User: The target is inositol monophosphatase from Pseudomonadota, possibly a single domain of it.

Target sequence: MIRETAAAELLPRFRNLSRDDVRQKRPNDFVTVADVAAEQRLASGLAKILPGVPVVGEEAVEDDAGLLDLIGRPGEMCWIVDPLDGTANFAAGRATFAIIVALVADGRTIGGWIFDVPNGRMAMALVGQGVTLDGTAVVGAPSVRSSAGFVGYRIRKAFDRQLPAVRRRGLGSVSTLRCAGIEYLEILAGRASFSIYRRTKPWDHAAGALMLAEAGGGAVRFDGGDYGPAQPIDAGLIGAPSQQALADVRAAFDALELPLLQPEED

Starting nanobody, numbered sequentially along the chain: QVQLVESGGGLVQSGDSLRLSCTASGRISGIRDTGWYRQAPGKRRELVADILSESFKRYADSVKGRFTISRDNTKDTVYLQMNSLKPEDTAVYYCNAFIPSELGSYWGKGTQVTVSS

Computed backbone of the complex, before any changes:
Amino acid sequence: MIRETAAAELLPRFRNLSRDDVRQKRPNDFVTVADVAAEQRLASGLAKILPGVPVVGEEAVEDDAGLLDLIGRPGEMCWIVDPLDGTANFAAGRATFAIIVALVADGRTIGGWIFDVPNGRMAMALVGQGVTLDGTAVVGAPSVRSSAGFVGYRIRKAFDRQLPAVRRRGLGSVSTLRCAGIEYLEILAGRASFSIYRRTKPWDHAAGALMLAEAGGGAVRFDGGDYGPAQPIDAGLIGAPSQQALADVRAAFDALELPLLQPEED
Amino acid sequence: QVQLVESGGGLVQSGDSLRLSCTASGRISGIRDTGWYRQAPGKRRELVADILSESFKRYADSVKGRFTISRDNTKDTVYLQMNSLKPEDTAVYYCNAFIPSELGSYWGKGTQVTVSS
Repeated sequence: MIRETAAAELLPRFRNLSRDDVRQKRPNDFVTVADVAAEQRLASGLAKILPGVPVVGEEAVEDDAGLLDLIGRPGEMCWIVDPLDGTANFAAGRATFAIIVALVADGRTIGGWIFDVPNGRMAMALVGQGVTLDGTAVVGAPSVRSSAGFVGYRIRKAFDRQLPAVRRRGLGSVSTLRCAGIEYLEILAGRASFSIYRRTKPWDHAAGALMLAEAGGGAVRFDGGDYGPAQPIDAGLIGAPSQQALADVRAAFDALELPLLQPEED
Repeated sequence: QVQLVESGGGLVQSGDSLRLSCTASGRISGIRDTGWYRQAPGKRRELVADILSESFKRYADSVKGRFTISRDNTKDTVYLQMNSLKPEDTAVYYCNAFIPSELGSYWGKGTQVTVSS
């Protein structure tokens, strides 16, 4: 049903939007008619798959922030949906965007799906069963040494200013694709080995955090606590596909003076 | 392809017990949630109970304390023990299995439970 949503609501509109099809919610934060349509289609389909399980979508939360309270309730389940991760890329005609779905039970992510829409790649993880990329099991790299990583926009600039210290700590180049879902897929594919985000919207990160844990790594908050899909949005997130890589990026992060950031996109 | 077969329905009197079984057949990989739903005449299908794990089970308020869901992974079977049955429990009971690898679900054909007063 994720592939059908992409084919019906995203691909026909990609590079086929008018000015009226795009709205800016906040600086650097956009929504299109494709986001809204894809979210509605996903919510309808998920409600049929698990009747009575609510769907928490990025666009629905924009209209009703109280929906966030559904994530993390003991004894309950919910879906978390990003119908179009990388909306700015989509609106600009750049082929870097994804659909992200997570299933939460008892306040913990138990299933995650990230679909790379332009390239047709699907990653899937189930708690305790590992992670696959296009059906192939993923095992993370043993270390971040000389490996690229993804760092959110504001944090990336701080990394660039400290590049000699970053390189002395063994971290490779840092970048952003402005699409968390695709960044997680690049880590799972072995083209990058860590991610760092300041803002941790659950629809961007719940699936990817589970995937990194299931690859043999994990995701931890800036304060050292474990990721949870109900965590505060500004708690930060450091992720890697192996425990050794996670320890390496954590050590490098702790040694750097990163600015305390105001809430922003990413 | 997954097929779900329900059994154990029937006609009973108020206060009796029944045990429903749902057996899955075919290749089932990554099943995480299996549940029982029921539909009375003229009503919508509603959740009765489901099981994600032994530590995560959900029950409709109307059946809490009377019904118990359990799973035998060695037999690919989920059970619904229904005690202290009431006429309001009369319905067709359906098995549902969530298949995460397909991001889909499968339904059985249902089994009739009729509780006379």

Model: All structures and outcomes here are computed predictions rather than measurements.

User: Is Leu52Pro in the binder affinity-enhancing, affinity-reducing or affinity-neutral?

Model: Strongly affinity-reducing, by prediction. Leu52 in CDR2 rests against the target's Ile110, and with proline the binder cannot be placed reliably. Proline has less reach and no backbone NH, so it may distort CDR2. The starting design remains the incumbent.

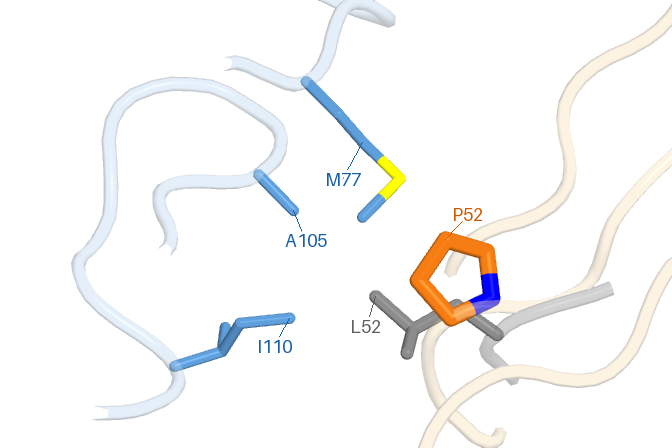
Leu52Pro beside target Met77, Ala105 and Ile110, with the old side chain gray, the new one orange and target residues blue. Only one of the repeated predictions is pictured each time, with dashes for its possible hydrogen bonds; some don't hold up in repeat predictions, and the text doesn't count them.

User: How does Ser101Gly compare with the incumbent?

Model: It is predicted to underperform by a wide margin and is dropped. Ser101 in CDR3 touches the target's Met124, whereas the mutant has no dependable binding arrangement. Glycine removes the side chain and may leave the loop too flexible.

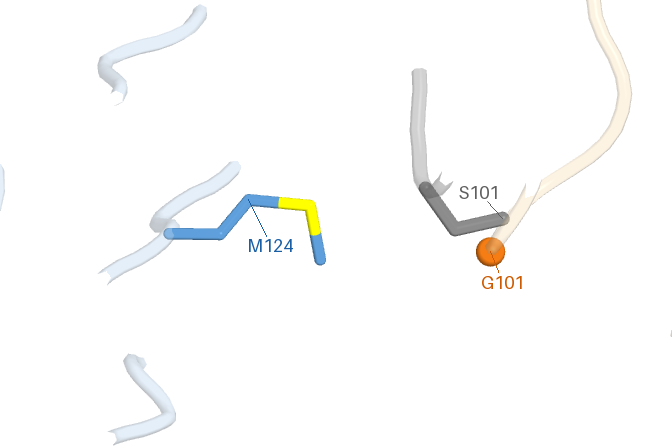
Ser101Gly, laid onto the earlier design's pose, near target Met124.

User: Would Asn96Met be a gain or a loss for binding?

Model: A large predicted gain, and this mutant becomes the incumbent. At the base of CDR3, asparagine grazes the target's Ile49, while methionine grazes its Leu50. The binder's framework Tyr37 gains a hydrogen bond to the backbone of target Pro51, though binder Leu103 loses target Met1. Such light contact hardly explains the effect; a nonpolar residue may help the binder settle against this hydrophobic surface.

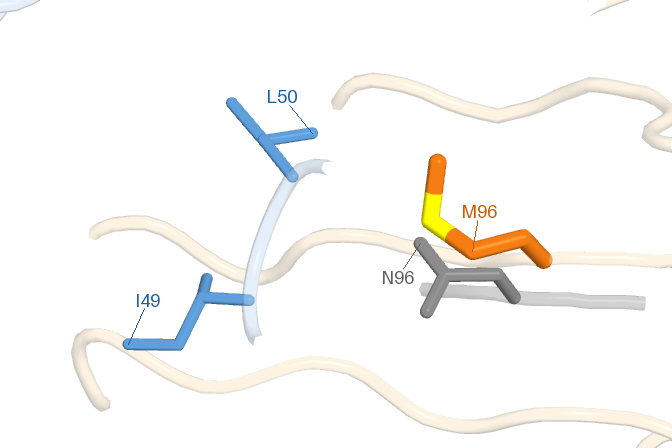
Asn96Met with target Ile49 and Leu50.

User: Would Arg32Trp together with Asp33Ile count as affinity-maturing?

Model: Yes, the pair is predicted to mature affinity, and both join the incumbent. In CDR1, Arg32 has no consistent partner, whereas tryptophan lies against the target's Leu103, Ile110 and Leu126. Asp33 skims target Leu50, and isoleucine skims target Met77, Leu103 and Ile110.

The binder's Phe98 gains packing against target Trp113, and its Pro100 a backbone hydrogen bond to that residue, while binder Ile31, Leu52 and Phe56 lose contacts. Trading charges for hydrophobic side chains plausibly suits this greasy patch, but neither mutation can be credited alone.

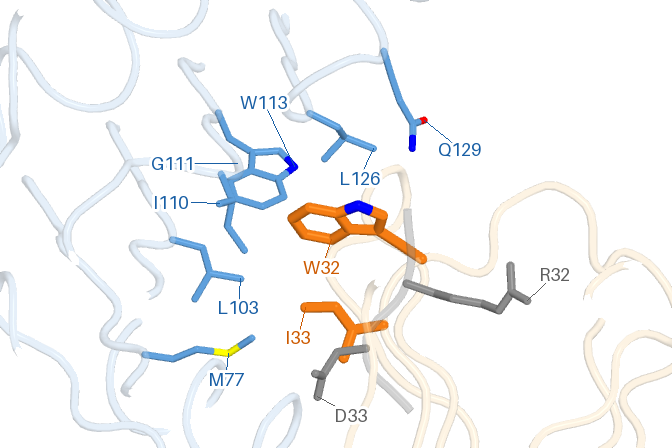
Arg32Trp and Asp33Ile among target Met77, Leu103, Ile110, Trp113 and Leu126.

User: How would you categorise Arg58Gln?

Model: As affinity-reducing in the predictions, so arginine stays. Both side chains at this CDR2 position lean on the target's Met77, so the contacts do not explain the decline. Arginine's greater length or positive charge may matter.

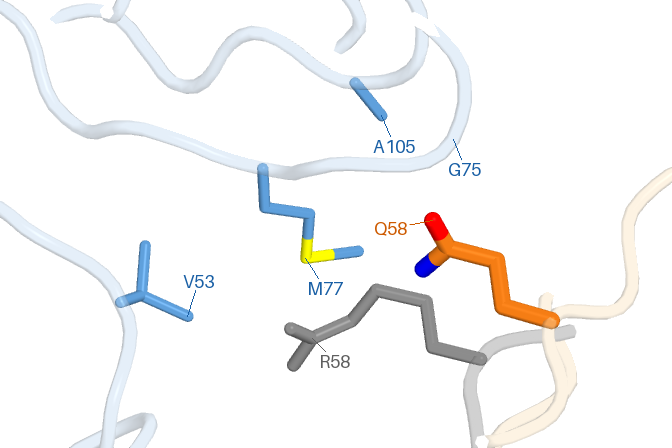
Arg58Gln near target Val53, Gly75, Met77 and Ala105.

User: How does Ser105Val measure up against the incumbent?

Model: It is expected to fall far short and is discarded. Valine keeps serine's contact with the target's Ile49, but other parts of CDR3 loosen: binder Phe98 loses target Leu50 and Trp113, and binder Leu103 loses target Trp79. Branching next to the backbone may shift the loop away from those residues.

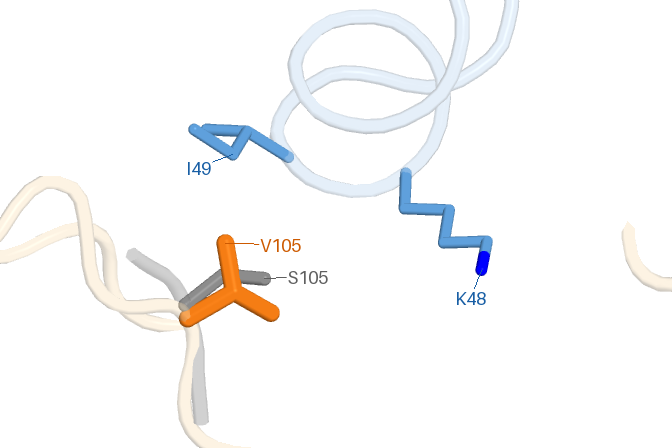
Ser105Val beside target Lys48 and Ile49.

User: Is Phe56Tyr a gain or a loss?

Model: Neither, as predicted, and phenylalanine stays. Phe56 in CDR2 sits against the target's Met77 and Ala105, while the more polar tyrosine finds no lasting partner. Since those contacts go without evident cost, they are probably peripheral.

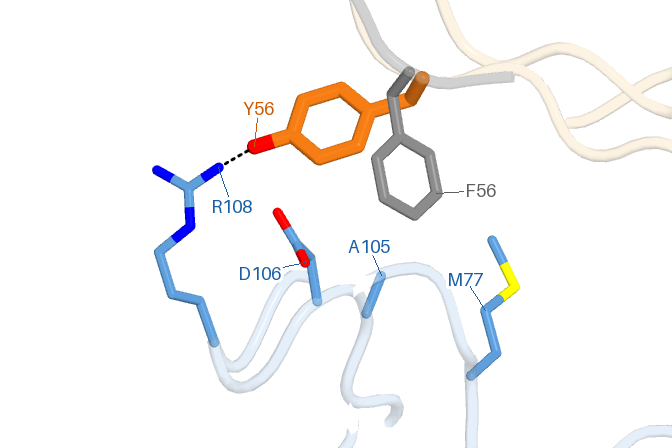
Phe56Tyr near target Met77, Ala105, Asp106 and Arg108.

User: Does Ser101Pro mature affinity?

Model: No, predicted affinity stays about flat, and serine is retained. Serine now only brushes the target's Met124; proline packs against it and makes a backbone hydrogen bond to target Trp113. Binder Ile31 and Phe56 also gain contacts, but binder Trp32 leaves target Leu103, Ile110 and Leu126, which may cancel the benefit. Tolerance of proline fits the idea that glycine makes this position too flexible.

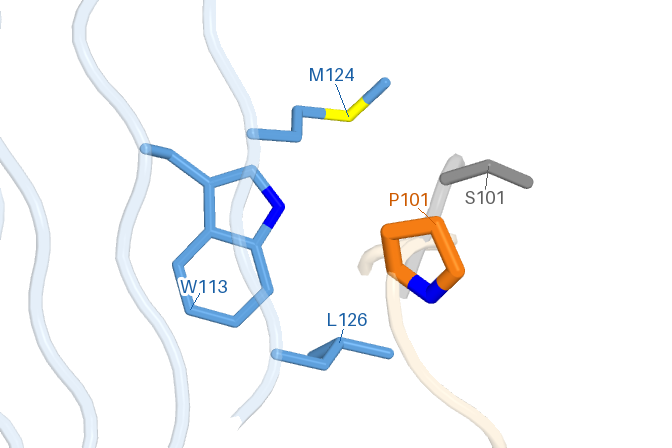
Ser101Pro with target Trp113, Met124 and Leu126.

User: Which category does Phe98Leu fall into?

Model: Roughly affinity-neutral, by prediction, so the incumbent stands. Phe98 in CDR3 meets the target's Ile49, Leu50, Trp79 and Trp113. The smaller leucine holds Ile49 and Leu50 but misses the tryptophans, while binder Trp32 picks up target Trp113. An aromatic ring seems optional here, perhaps because that neighbour compensates.

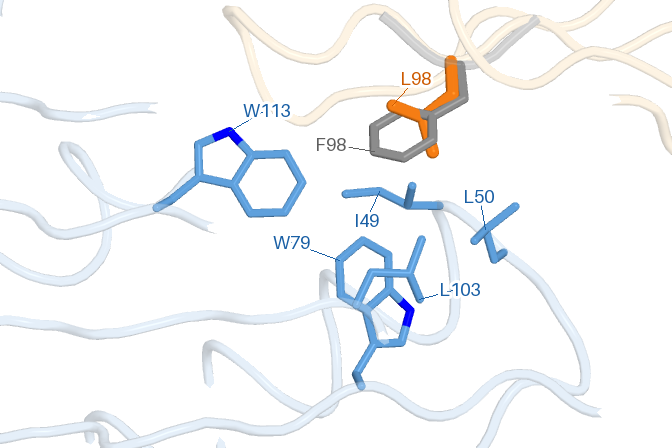
Phe98Leu among target Ile49, Leu50, Trp79, Leu103 and Trp113.

User: How does Phe98Tyr with Leu103Tyr fare against the incumbent?

Model: It is predicted to underperform, and neither mutation is kept. The binder's Leu103 in CDR3 nestles among target Ile2, Leu46, Ile49, Trp79 and Trp113, whereas tyrosine there only grazes Ile49. Binder Tyr98 retains target Ile49, Leu50 and Trp79 but loses Trp113, and binder Pro100 loses its hydrogen bond to that tryptophan.

New contacts from binder Trp32, Leu52 and Phe56 do not make up the difference. Tyrosine may be too bulky and polar for the leucine's pocket, though the two mutations' effects cannot be separated.

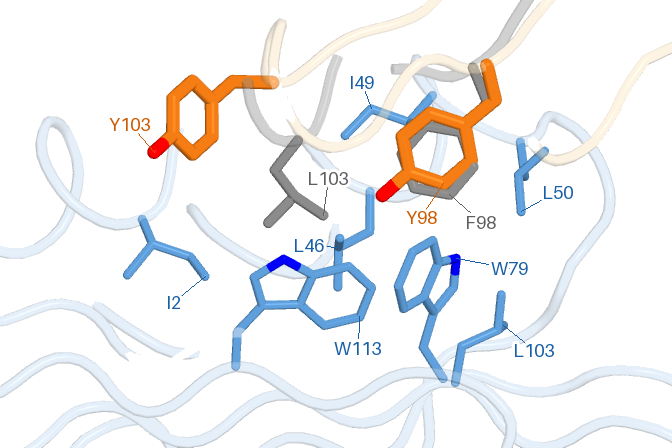
Phe98Tyr and Leu103Tyr with target Ile2, Leu46, Ile49, Leu50, Trp79 and Trp113.

User: Would Asp50Asn with Phe98Tyr be a gain or a loss?

Model: A large predicted loss, so both are set aside. The binder's Asp50 in CDR2 has no stable target contact, and asparagine only skims target Met77. Binder Tyr98 keeps target Ile49 and Trp79 but gives up Leu50 and Trp113, and the mutant declines despite a new salt bridge from binder Arg58 to target Glu76. Tyrosine's hydroxyl may suit this nonpolar surface poorly, or Asp50 may support the binder's own structure. Neither mutation is isolated.

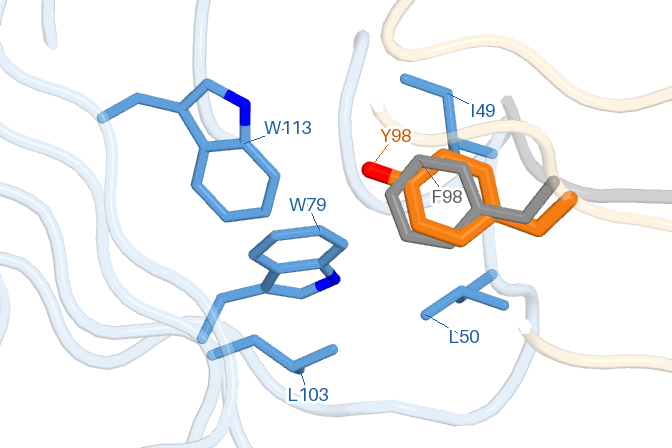
Phe98Tyr among target Ile49, Leu50, Trp79, Leu103 and Trp113.

User: Is Ser105Arg an affinity-maturing change?

Model: No, modelled affinity is essentially level, and serine stays. Arginine preserves the contact with target Ile49 and hydrogen-bonds to the backbone of target Lys48. Binder Trp32, Leu47 and Leu52 gain contacts, while binder Phe98 loses target Leu50 and Trp113, and binder Trp107 loses target Pro51.

Size alone therefore seems not to be valine's problem. Both mutants loosen Phe98, but arginine can donate hydrogen bonds and brings new contacts that may compensate.

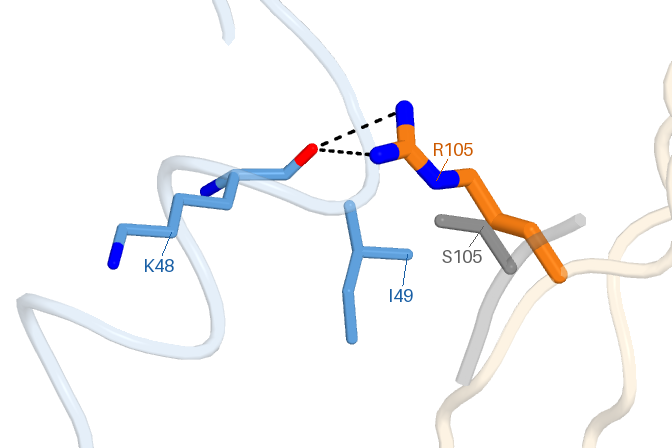
Ser105Arg beside target Lys48 and Ile49.

User: How would you classify Gly104Glu?

Model: As affinity-enhancing in the predictions, making this the new incumbent. Glycine in CDR3 lightly touches the target's Ile49. Glutamate lies near the target's Glu4, a pairing of like charges that would normally be unfavourable, so its own contacts do not explain the improvement. Binder Ser101 gains packing against target Met124, and replacing glycine may steady the loop.

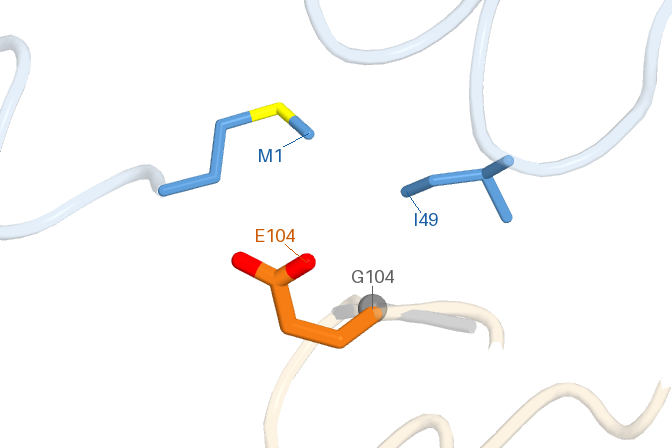
Gly104Glu near target Met1 and Ile49.

User: How does Glu104Ile compare with that incumbent?

Model: It is predicted to roughly match it, so glutamate remains. Isoleucine removes the like-charge pairing with target Glu4 and brushes target Ile49, but binder Leu103 loses target Met1 and Leu46. That such different residues perform alike suggests that having a side chain here matters more than its charge.

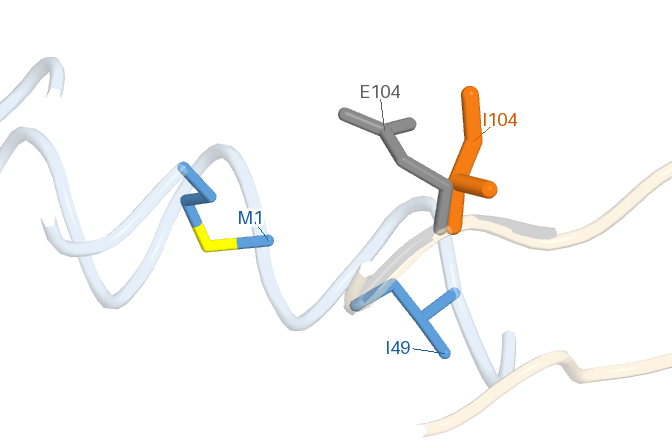
Glu104Ile near target Met1 and Ile49.

User: Does Ile33Leu bring a gain or a loss?

Model: Neither is predicted, and isoleucine is kept. Ile33 in CDR1 now rests on the target's Leu50. Leucine holds that contact and adds target Met77, while binder Met96 also settles against target Leu50. Either aliphatic shape appears adequate, and the extra contacts bring no clear advantage.

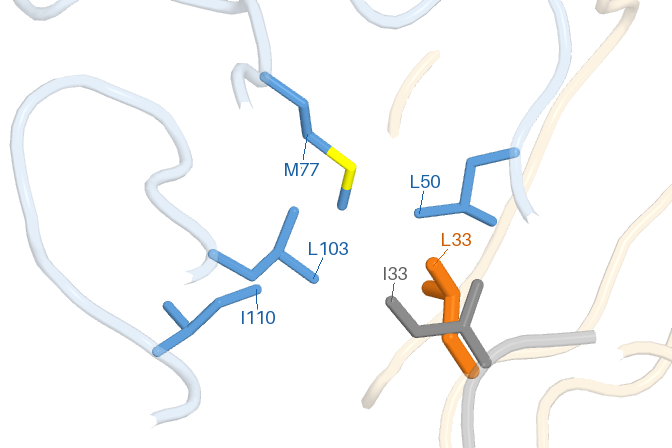
Ile33Leu with target Leu50, Met77, Leu103 and Ile110.

User: Would Arg58Asp mature affinity?

Model: No, it is predicted to erode affinity and is not adopted. Arginine lies against the target's Met77, whereas the short aspartate only grazes target Gly75, and binder Pro100 loses its packing against target Trp113. As with glutamine, both length and positive charge are lost. Either could matter, especially with the target's acidic Glu76 in the vicinity.

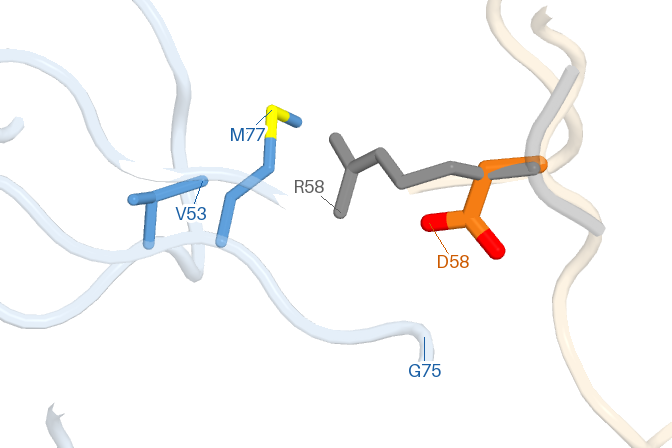
Arg58Asp near target Val53, Gly75 and Met77.

User: Which category fits Pro100Ser?

Model: Affinity-reducing, as computed, so proline stays. Pro100 in CDR3 packs against the target's Trp113 and Leu126 and hydrogen-bonds to Trp113 through its backbone. Serine preserves that bond and the Leu126 contact but loses the packing against Trp113, while binder Leu103 slips from target Met1 and Leu46. Proline's ring probably both covers the tryptophan and holds the loop in shape.

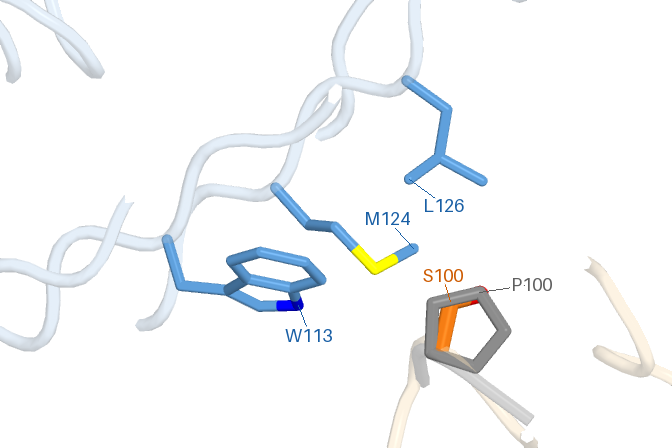
Pro100Ser with target Trp113, Met124 and Leu126.

User: Which design comes out best overall?

Model: The one carrying Arg32Trp, Asp33Ile, Asn96Met and Gly104Glu. It is predicted to bind far better than the starting nanobody, with a confidently modelled interface.

Its sequence: QVQLVESGGGLVQSGDSLRLSCTASGRISGIWITGWYRQAPGKRRELVADILSESFKRYADSVKGRFTISRDNTKDTVYLQMNSLKPEDTAVYYCMAFIPSELESYWGKGTQVTVSS

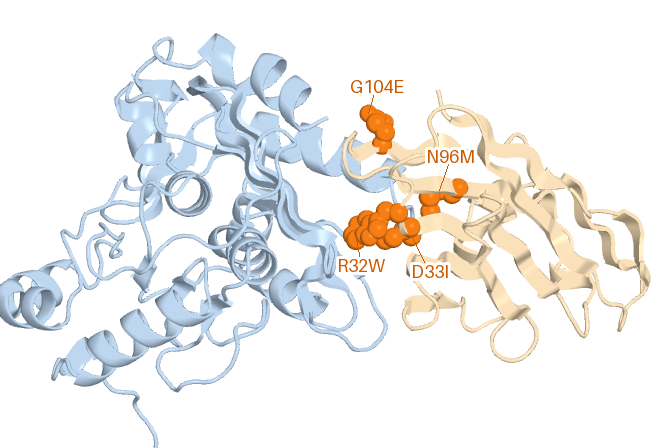
The whole final complex, with the target pale blue, the binder pale orange and side chains that differ from the start as orange spheres.

User: What does this target want from a binder?

Model: The predictions favor hydrophobic coverage from a well-supported CDR3. Binder Leu103 fills the pocket around target Ile2, Leu46, Ile49, Trp79 and Trp113. Binder Phe98 covers Ile49 and the same tryptophans, with leucine an acceptable substitute, and binder Pro100 meets target Trp113 and Leu126. Methionine is preferred to asparagine at binder position 96.

In CDR1, the favored pairing is Trp32, over target Leu103, Ile110 and Leu126, with isoleucine or leucine at 33 against target Leu50. Binder Arg58 is worth keeping beside target Met77, while framework Tyr37 and Trp107 rest on target Pro51. The binder has some freedom at 56 (phenylalanine or tyrosine), 101 (serine or proline), 104 (glutamate or isoleucine) and 105 (serine or arginine).

In the binder, the predictions argue against proline at 52, glycine at 101 or 104, valine at 105, serine at 100, and glutamine or aspartate at 58. They also disfavor Tyr98 paired with either Tyr103 or Asn50, without showing which mutation is responsible.